Q: The target is the hypervirulence associated protein TUDOR domain-containing protein from Agaricomycetes, perhaps only one domain of it. Its sequence is: MASSTDIKDKEGEAIHAGDTVYTKIRGGGREGEVETVYDKSGGVVEGSGEGVRIDVKHPPKVVFTDQHGHQVSHNPGTLTHPKK
The starting binder is an antibody Fv, and the first template. Its heavy (H:) and light (L:) chains are: VH: QVQLQQPGADLVRPGVSVKLSCKASGYTFTDYPMNWVKQRPGQGLEWIGMIYPIDGDIRLSQKFKDKATLTVDKSSSTAYMQLSSPTSEDSAVYYCARFYNPEDDTDYWGQGTLVTVSA VL: DIVLTQSPASLTVSLGQRATISCRASKSLYDDGINWLEWYQQKPGQPPKLLIYRASNLASGIPARFSGSGSRTDFTLTINPVEADDVATYYCQQGDDLPFTFGGGTKLEIK

Modelled complex:
């Protein structure tokens, strides 16, 4: 049973630092490159966590900077990897 | 301790533009978009638009495209809305608000500014 | 623009009873596994206060006697039991698409 501990997007794809991810929000969406991934325990499993400026609550969480320059965190299961 | 501070009232002559202010405190101003909402006396709520302070991007309701101009001053953590060519239809309470975001479990509203456009 | 139709426009109930307020959307608000509908309470001279977000989640500091239900186009705010502090106007708001839009409001009174 490989990768059962991977943090996965809505479609079951593993999320790694540098991936482009998308999520729906009120009135639109957020898209950006993954900077840090936190597992259920709050441990960093992707990226370094050094550049995270926000208070990350209720892990697991995926941190990225959106198209407006906001650093945000989202539940992994709310994200997708956009095609192409 | 998030607070959005608005002046309580503004008396405006018809045709004379007015600039409403909304001073934010208790959070990093550039991290959240600021929304503006209109409420005529005894009437419902109407979204005007929002601005992202970090990059100045604006989303404006089509109804208000020629009426409202949204700006920010990052150094003072203040959002502004200018109403051009006011008429009696513009007499209302105007709220600024930081709407619920995925990072939040509530929202924050200013107390509103009552704009009265004198006849 | 997404139109939200609230009913009734006004509602009078006795203390301790259940109040039910309806909001119907002109298109489905179900997107990405979420119903993008909020409920607000507004008392005279005050800004709106968030009660319910994403159709059914209780906002911080709101009593559990407020609840939201429904999906897609049909949504309900339930207040049970109604208390004196609940005299207010209630609005639904959709957060799915811009422009954000509000329902016309429901005024709650206690007889």
């Amino acid at each position: 049973m490989a990768s059962s501990t991977d943090i996965k997007d809505k479609e079951g794809e593993a999320i790694h630092a540098g991936d482009t991810v998308y999520t729906k929000i009120r009135g639109g969406g957020r898209e950006g490159e993954v900077e840090t991934v936190y597992d259920k325990s709050g441990g960093v499993v992707e990226g370094s966590g050094e550049g995270v400026r926000i208070d990350v609550k209720h892990p697991p969480k995926v941190v990225f900077t959106d198209q407006h320059g906001h650093q945000v965190s989202h539940n992994p299961g709310t994200l997708t990897h956009p095609k192409k | 301790q998030v607070q959005l501070q608005q002046p309580g009232a503004d008396l405006v002559r018809p045709g004379v533009s007015v600039k409403l202010s909304c001073k934010a405190s208790g959070y990093t101003f550039t991290d959240y978009p600021m929304n503006w909402v209109k409420q005529r006396p005894g009437q419902g709520l109407e979204w005007i638009g929002m601005i992202y302070p970090i990059d100045g991007d604006i989303r404006l309701s089509q109804k208000f495209k020629d009426k409202a101009t949204l700006t920010v001053d990052k150094s003072s953590s203040t959002a502004y809305m200018q109403l051009s060519s006011p008429t009696s239809e513009d007499s209302a309470v105007y709220y600024c608000a930081r709407f619920y975001n995925p990072e939040d479990d509530t929202d924050y509203w200013g107390q509103g500014t009552l704009v009265t456009v004198s006849a | 623009d997404i139109v939200l139709t609230q009913s009734p426009a006004s509602l009078t109930v006795s203390l301790g009873q259940r109040a039910t307020i309806s909001c119907r959307a002109s298109k489905s608000l179900y997107d990405d596994g979420i119903n993008w509908l909020e409920w607000y309470q507004q008392k005279p001279g005050q800004p709106p206060k968030l009660l319910i977000y994403r159709a059914s989640n209780l906002a911080s500091g709101i009593p559990a006697r407020f609840s939201g239900s429904g999906s897609r186009t049909d949504f309900t705010l339930t207040i049970n039991p109604v208390e004196a502090d609940d005299v207010a106007t209630y609005y639904c708001q959709q957060g799915d698409d811009l422009p954000f839009t509000f329902g016309g409001g429901t005024k709650l009174e206690i007889k």
Binder residues carry those prefixes, target residues are called target residues, and numbering runs sequentially along each chain. Every structure and every binding outcome discussed here is computed, not measured in a laboratory. The first substitution is H:P53T, in CDR-H2. How does this variant do?

A: It is strongly disfavored by the calculation, so the template stays as it was. H:P53 makes no steady contact with the target in the starting model, and the model with H:T53 is too uncertain for its contacts to be read. The contacts therefore offer no explanation for the size of the predicted loss.

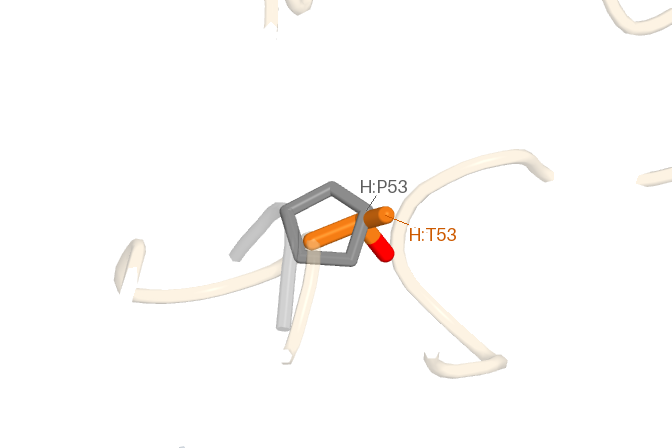
Close-up of H:P53T, laid onto the earlier design's pose, with the old side chain gray, the new one orange and target residues in blue, though none is close enough to be drawn. In every panel, a dashed line is a polar contact in that particular model; a bond that most other predictions lack is treated as absent in the text.

Q: Next is H:P102E, in CDR-H3, on the same starting template. What does a glutamate do there?

A: The variant is predicted to bind more weakly, and the template is kept. H:P102 rests against target I25 and H74. H:E102 keeps its contact with H74, adds a hydrogen bond to it and another to the backbone of target N75, but no longer touches I25. The whole pose shifts too. H:D57 and H:R59 gain contacts with target H70 and H68, while H:T30 loses its backbone hydrogen bond to H70, and H:Y52 and H:I54 come away from H68. A likely reason for the loss is that a charged side chain is a poor substitute for a nonpolar one beside isoleucine. The new polar contacts evidently don't compensate in the prediction.

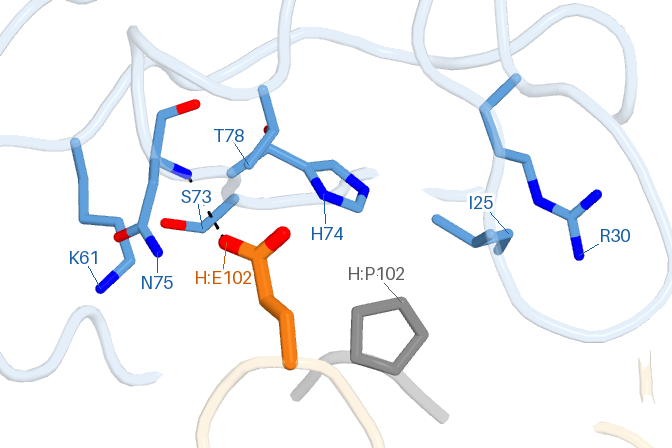
Close-up of H:P102E, with target residues I25, R30, K61, S73, H74, N75 and T78.

Q: Two substitutions in CDR-L1 come together: L:D32N and L:W36Y. Where does the double variant land?

A: Far behind the template in the prediction, so neither is carried forward. In the template, L:D32 forms a salt bridge with target K10 and lies against K24, while L:W36 covers K24, I25 and R26. The variant's pose is too unsure to show what replaces these contacts. Asparagine has no charge to offer K10, and tyrosine is smaller than tryptophan, so either change could plausibly hurt. As they were made together, the loss can't be assigned to one of them.

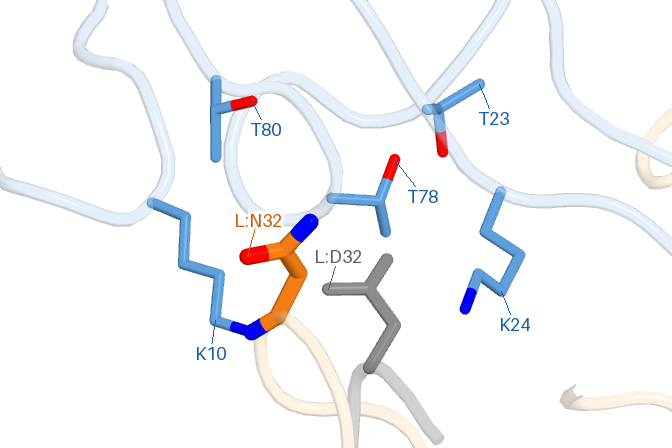
Close-up of L:D32N, with target residues K10, T23, K24, T78 and T80.

Q: Another pair, this time in the heavy chain: H:Y32H in CDR-H1 and H:D55K in CDR-H2. What is the result?

A: This variant is favored by the calculation and becomes the new template, carrying both substitutions. Position H:32 only grazes target H70, as tyrosine or as histidine. At H:55, the aspartate's hydrogen bond to target H68 gives way to one from the lysine side chain to the backbone of Q67, and contact with H68 remains. Nearby, the backbone of H:D31 gains a hydrogen bond to H70 and H:D57 gains one to H68, while H:I54 loses its contact with H68. The visible changes at the mutated sites are mostly at H:55, but the pair was never separated, so the credit stays shared.

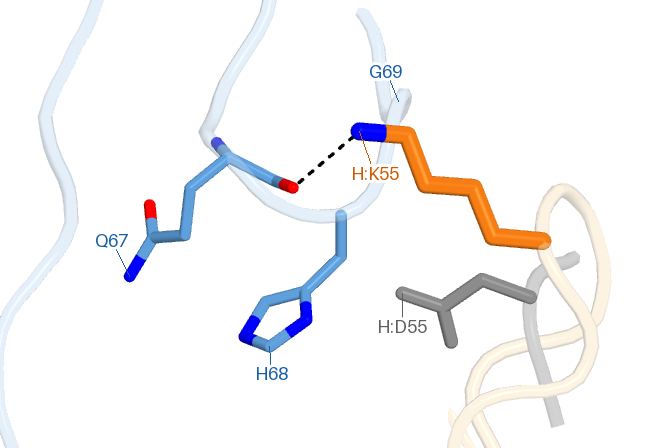
Close-up of H:D55K, with target residues Q67, H68 and G69.

Q: On that new template, L:L98I changes one CDR-L3 residue to its isomer. Does it matter?

A: Hardly: the variant is predicted to bind about as tightly as the template, which is retained. L:L98 sits against target G27, and isoleucine touches it only lightly. Meanwhile H:R59 gains a hydrogen bond to the backbone of G27. The two side chains are alike in size and greasiness, which probably explains the near-tie.

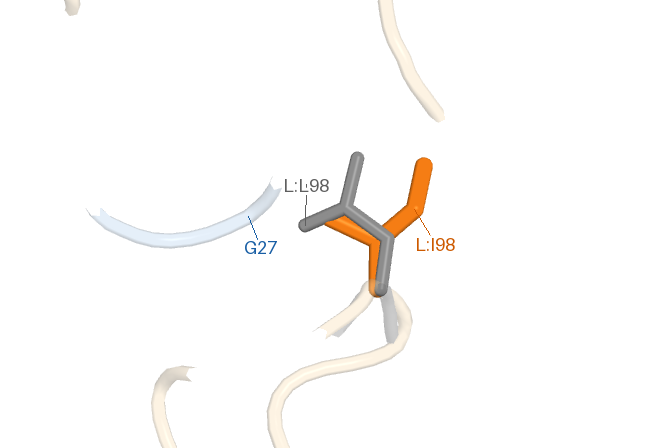
Close-up of L:L98I, with target residue G27.

Q: Now L:F100L, also in CDR-L3. Can leucine stand in for phenylalanine?

A: Not according to the prediction, where the variant comes out behind and the template holds. L:F100 lies against target R26 and G27, whereas leucine keeps only a light touch on G27. Several charged contacts appear elsewhere: H:D107 pairs with target R26, L:D31 pairs with K24, and L:E38 now lies against R26. They don't rescue the variant. The likely reason is the loss of a broad aromatic ring, which suits the side chain of an arginine better than the smaller leucine does.

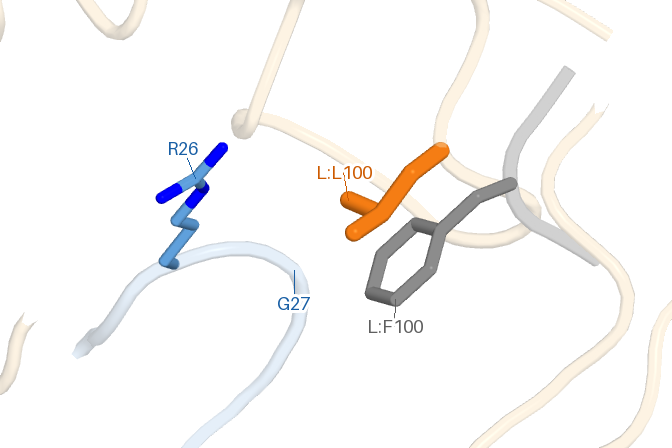
Close-up of L:F100L, with target residues R26 and G27.

Q: L:G95I puts a branched side chain on a CDR-L3 glycine. How does it fare?

A: It is strongly disfavored by the calculation, and the glycine stays. L:G95 pairs backbone to backbone with target G27 through a hydrogen bond. With isoleucine, the model no longer settles on a dependable pose. A plausible reading is that a bulky side chain crowds a spot where the binder's backbone needs to come close to the target's.

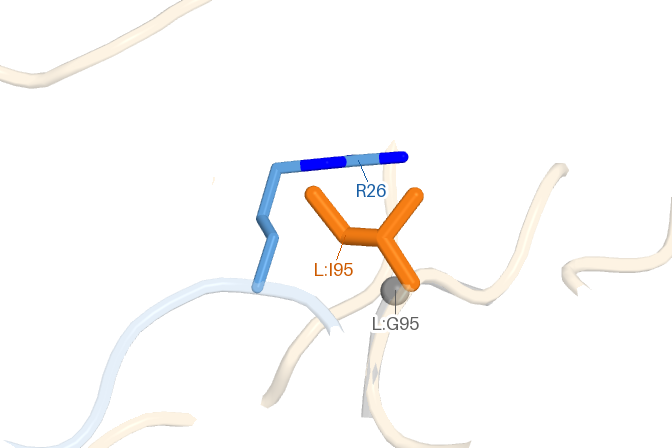
Close-up of L:G95I, laid onto the earlier design's pose, with target residue R26.

Q: H:K55Y replaces the CDR-H2 lysine of the current template. What follows?

A: A much weaker predicted binder, so H:K55 is retained. The lysine bonds to the backbone of target Q67 and lies along H68. Tyrosine turns to other neighbors, resting on H70 and hydrogen bonding to the backbone of Q71, and the pose shifts with it. H:D57 gains contacts with H70 and L:D31 a salt bridge with K24. In exchange, H:D31 loses both its salt bridge with target R53 and its backbone hydrogen bond to H70, and H:Y52 leaves H68. Tyrosine's rigid ring probably can't replace the long, flexible lysine without disturbing its surroundings.

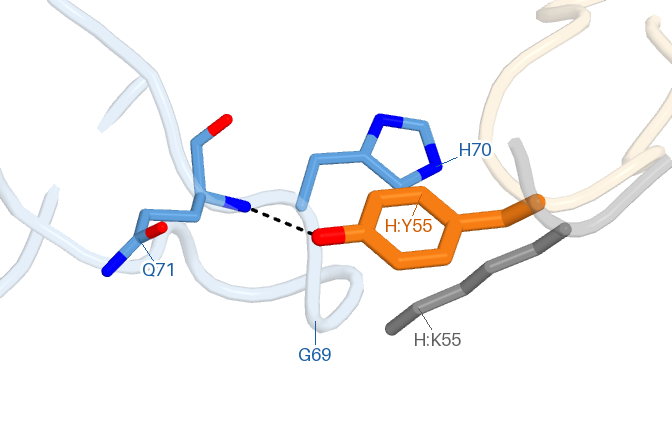
Close-up of H:K55Y, with the old binder laid onto the new pose and target residues G69, H70 and Q71.

Q: Back to the CDR-L3 glycine, with L:G95Y. Does an aromatic side chain change the picture?

A: No, this variant also falls far behind in the prediction, and the template is unchanged. The backbone pairing of L:G95 with target G27 is again at stake, and again the new model is too unsure to read. Isoleucine and tyrosine differ in shape and polarity but are both far larger than glycine, which fits the idea that size is the problem.

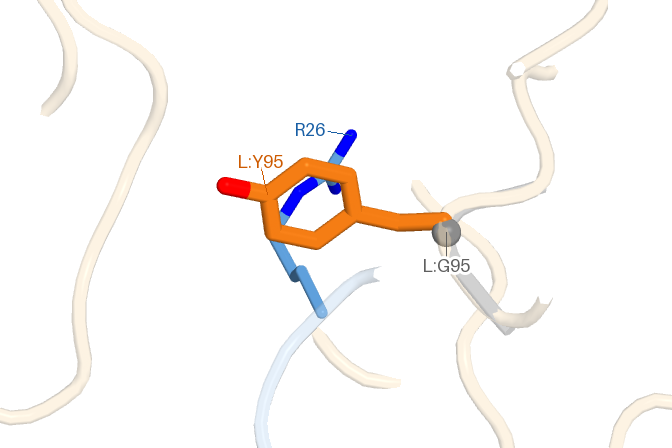
Close-up of L:G95Y, laid onto the earlier design's pose, with target residue R26.

Q: H:I54G strips the side chain from a CDR-H2 isoleucine. What is the effect?

A: The variant is predicted to bind more weakly, so isoleucine remains. H:I54 rests on target G69 and H70, and glycine makes no steady contact at all. The neighboring salt bridge between H:D31 and target R53 is lost as well. The simplest inference is that the nonpolar bulk of isoleucine is missed.

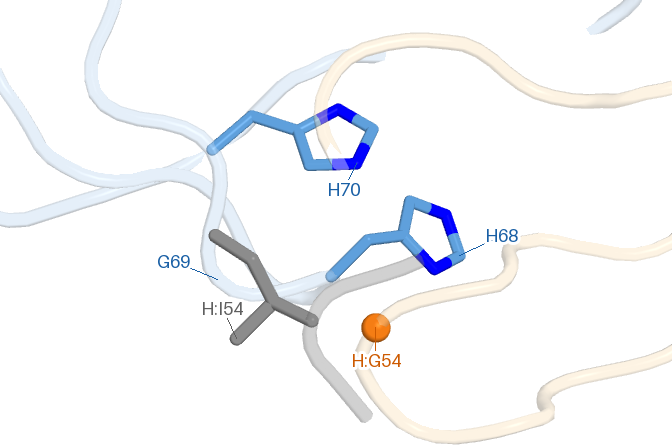
Close-up of H:I54G, with target residues H68, G69 and H70.

Q: H:P53T returns, now on the template carrying H:Y32H and H:D55K. What is its outcome in this setting?

A: Here it is favored by the calculation, and H:T53 joins the template. The proline only brushes target H70, while the threonine's backbone forms a hydrogen bond to it. H:D31 gives up its own backbone hydrogen bond to H70, so one such bond replaces another. The same substitution was strongly disfavored on the starting design, so its value seems to depend on the surrounding residues. The contacts don't show why.

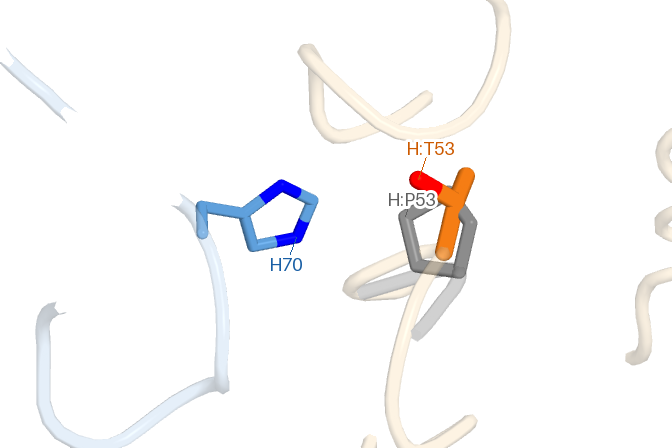
Close-up of H:P53T on the later template, with target residue H70.

Q: H:G56R adds a long, positively charged side chain to CDR-H2. Does it find a partner?

A: It comes out level with the template in the prediction, and the template is kept. Neither glycine nor arginine makes a steady contact with the target here. The one gain is next door, where H:D57 comes to rest against target H68. A side chain that reaches no partner would be expected to change little.

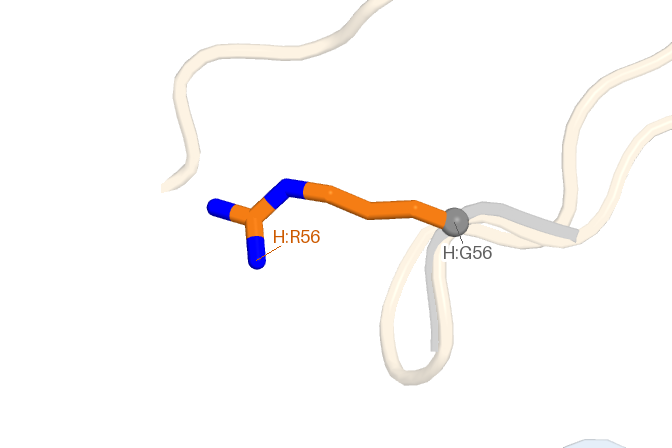
Close-up of H:G56R, with no target residue close enough to be drawn.

Q: H:I54D revisits the CDR-H2 isoleucine, this time with an acid. How does it compare?

A: It is strongly disfavored by the calculation, and H:I54 stays. The isoleucine's contacts with target G69 and H70 can't be followed into the variant, whose pose is unreliable. Like glycine, aspartate lacks the nonpolar bulk of isoleucine, and it also brings a charge, which may be why the predicted loss is larger.

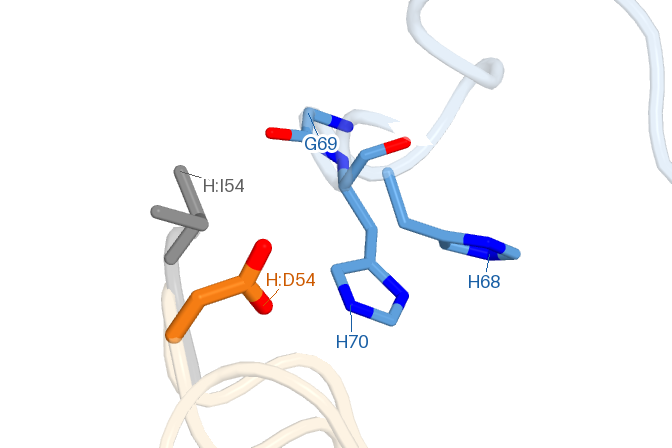
Close-up of H:I54D, with target residues H68, G69 and H70.

Q: H:K55Y is tried again, now beside H:T53. Does the new neighbor help?

A: It doesn't: the variant is again predicted to bind much more weakly, and lysine is kept. As before, tyrosine swaps the lysine's contacts with target Q67 and H68 for contact with H70 and a hydrogen bond to the backbone of Q71, and the pose shifts. H:T28 and H:D31 now reach target K57, and H:I54 meets the target's own I54. Lost are the H:T30 backbone hydrogen bond to H70, the H:D31 salt bridge with R53 and the H:Y52 contact with H68. The repeat supports the earlier inference that tyrosine is a poor stand-in for lysine here.

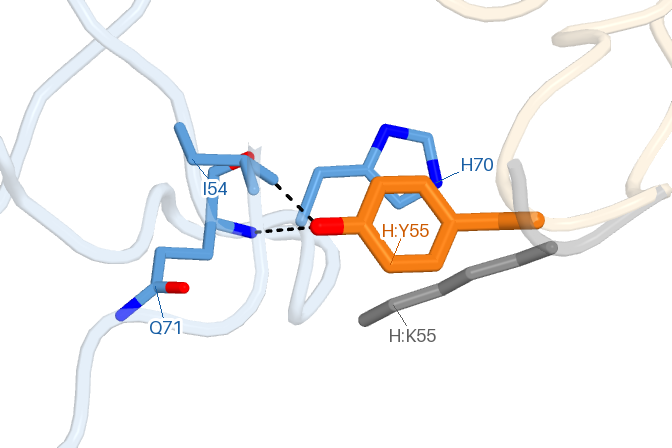
Close-up of H:K55Y beside H:T53, with the old binder laid onto the new pose and target residues I54, H70 and Q71.

Q: In CDR-L3, L:Q93W trades a polar side chain for a large aromatic one. What does the prediction say?

A: The variant comes out far behind, leaving the template as it is. L:Q93 hydrogen bonds to target R26, and no dependable pose shows where tryptophan would go. Tryptophan is much bulkier and less polar than glutamine, so it probably fits poorly and gives up that bond.

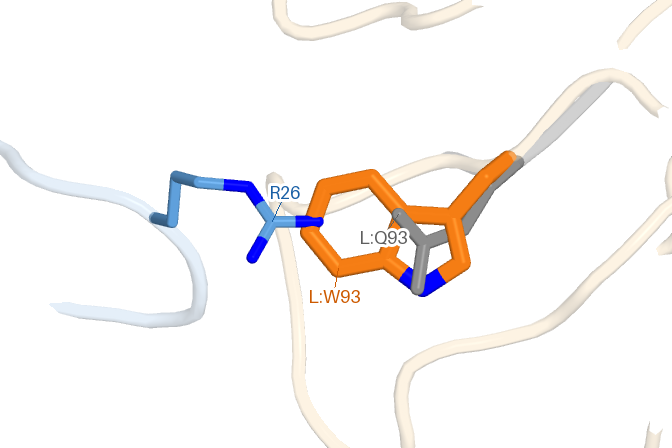
Close-up of L:Q93W, laid onto the earlier design's pose, with target residue R26.

Q: H:N101E introduces an acid into CDR-H3. Where does it place?

A: Ahead of the template in the prediction, so H:E101 is carried forward. The asparagine barely reaches target R30, while the glutamate forms a salt bridge with it. H:E103 also gains a salt bridge with target K61. Opposite charges offer a natural explanation: the binder adds an acid where the target presents bases.

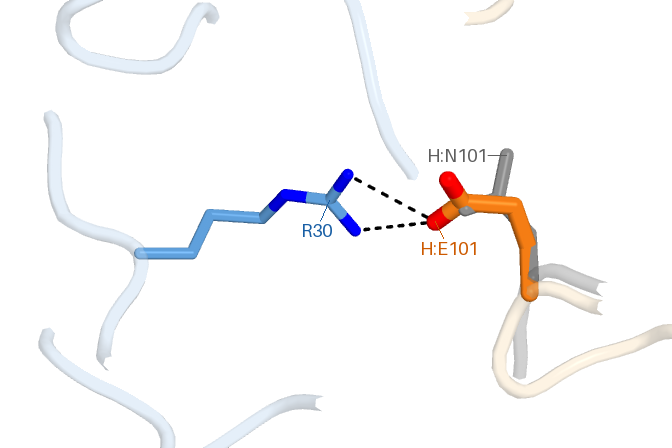
Close-up of H:N101E, with target residue R30.

Q: Which design is the overall best, and how does it compare with the start?

A: It is the last template, with H:Y32H, H:P53T, H:D55K and H:N101E and an unchanged light chain. It is predicted to bind far more tightly than the starting design, in a confidently modelled pose. Its sequence is: VH: QVQLQQPGADLVRPGVSVKLSCKASGYTFTDHPMNWVKQRPGQGLEWIGMIYTIKGDIRLSQKFKDKATLTVDKSSSTAYMQLSSPTSEDSAVYYCARFYEPEDDTDYWGQGTLVTVSA VL: DIVLTQSPASLTVSLGQRATISCRASKSLYDDGINWLEWYQQKPGQPPKLLIYRASNLASGIPARFSGSGSRTDFTLTINPVEADDVATYYCQQGDDLPFTFGGGTKLEIK

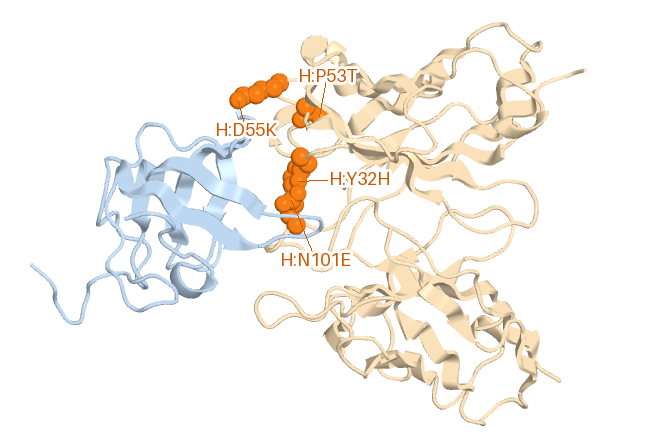
The whole final complex, with the target pale blue, the binder pale orange and the side chains that differ from the start shown as orange spheres.

Q: What, then, does this target want from a binder?

A: The predictions favor acids facing its basic residues. In the final model, H:E101 pairs with target R30, H:E103 with K61, H:D31 with R53, L:D32 with K10, L:D96 with K24 and L:E38 with R26. Only H:E101 was tested alone; L:D32 was changed only together with L:W36, so the weight of each remains open.

Around target R26 and G27, the predictions favor an aromatic at L:100, polar glutamine over tryptophan at L:93, and glycine at L:95, where both larger side chains fail. L:98 accepts leucine or isoleucine.

Against target H68, G69 and H70, H:54 calls for nonpolar bulk, not glycine or aspartate. Lysine suits H:55 better than tyrosine in both settings tried, though its advantage over the original aspartate was seen only alongside H:Y32H. Threonine at H:53 helps only in the later setting, and H:56 seems indifferent to arginine. At H:102, beside target H74, proline is preferred to glutamate, a reminder that an acid isn't welcome everywhere, even near bases.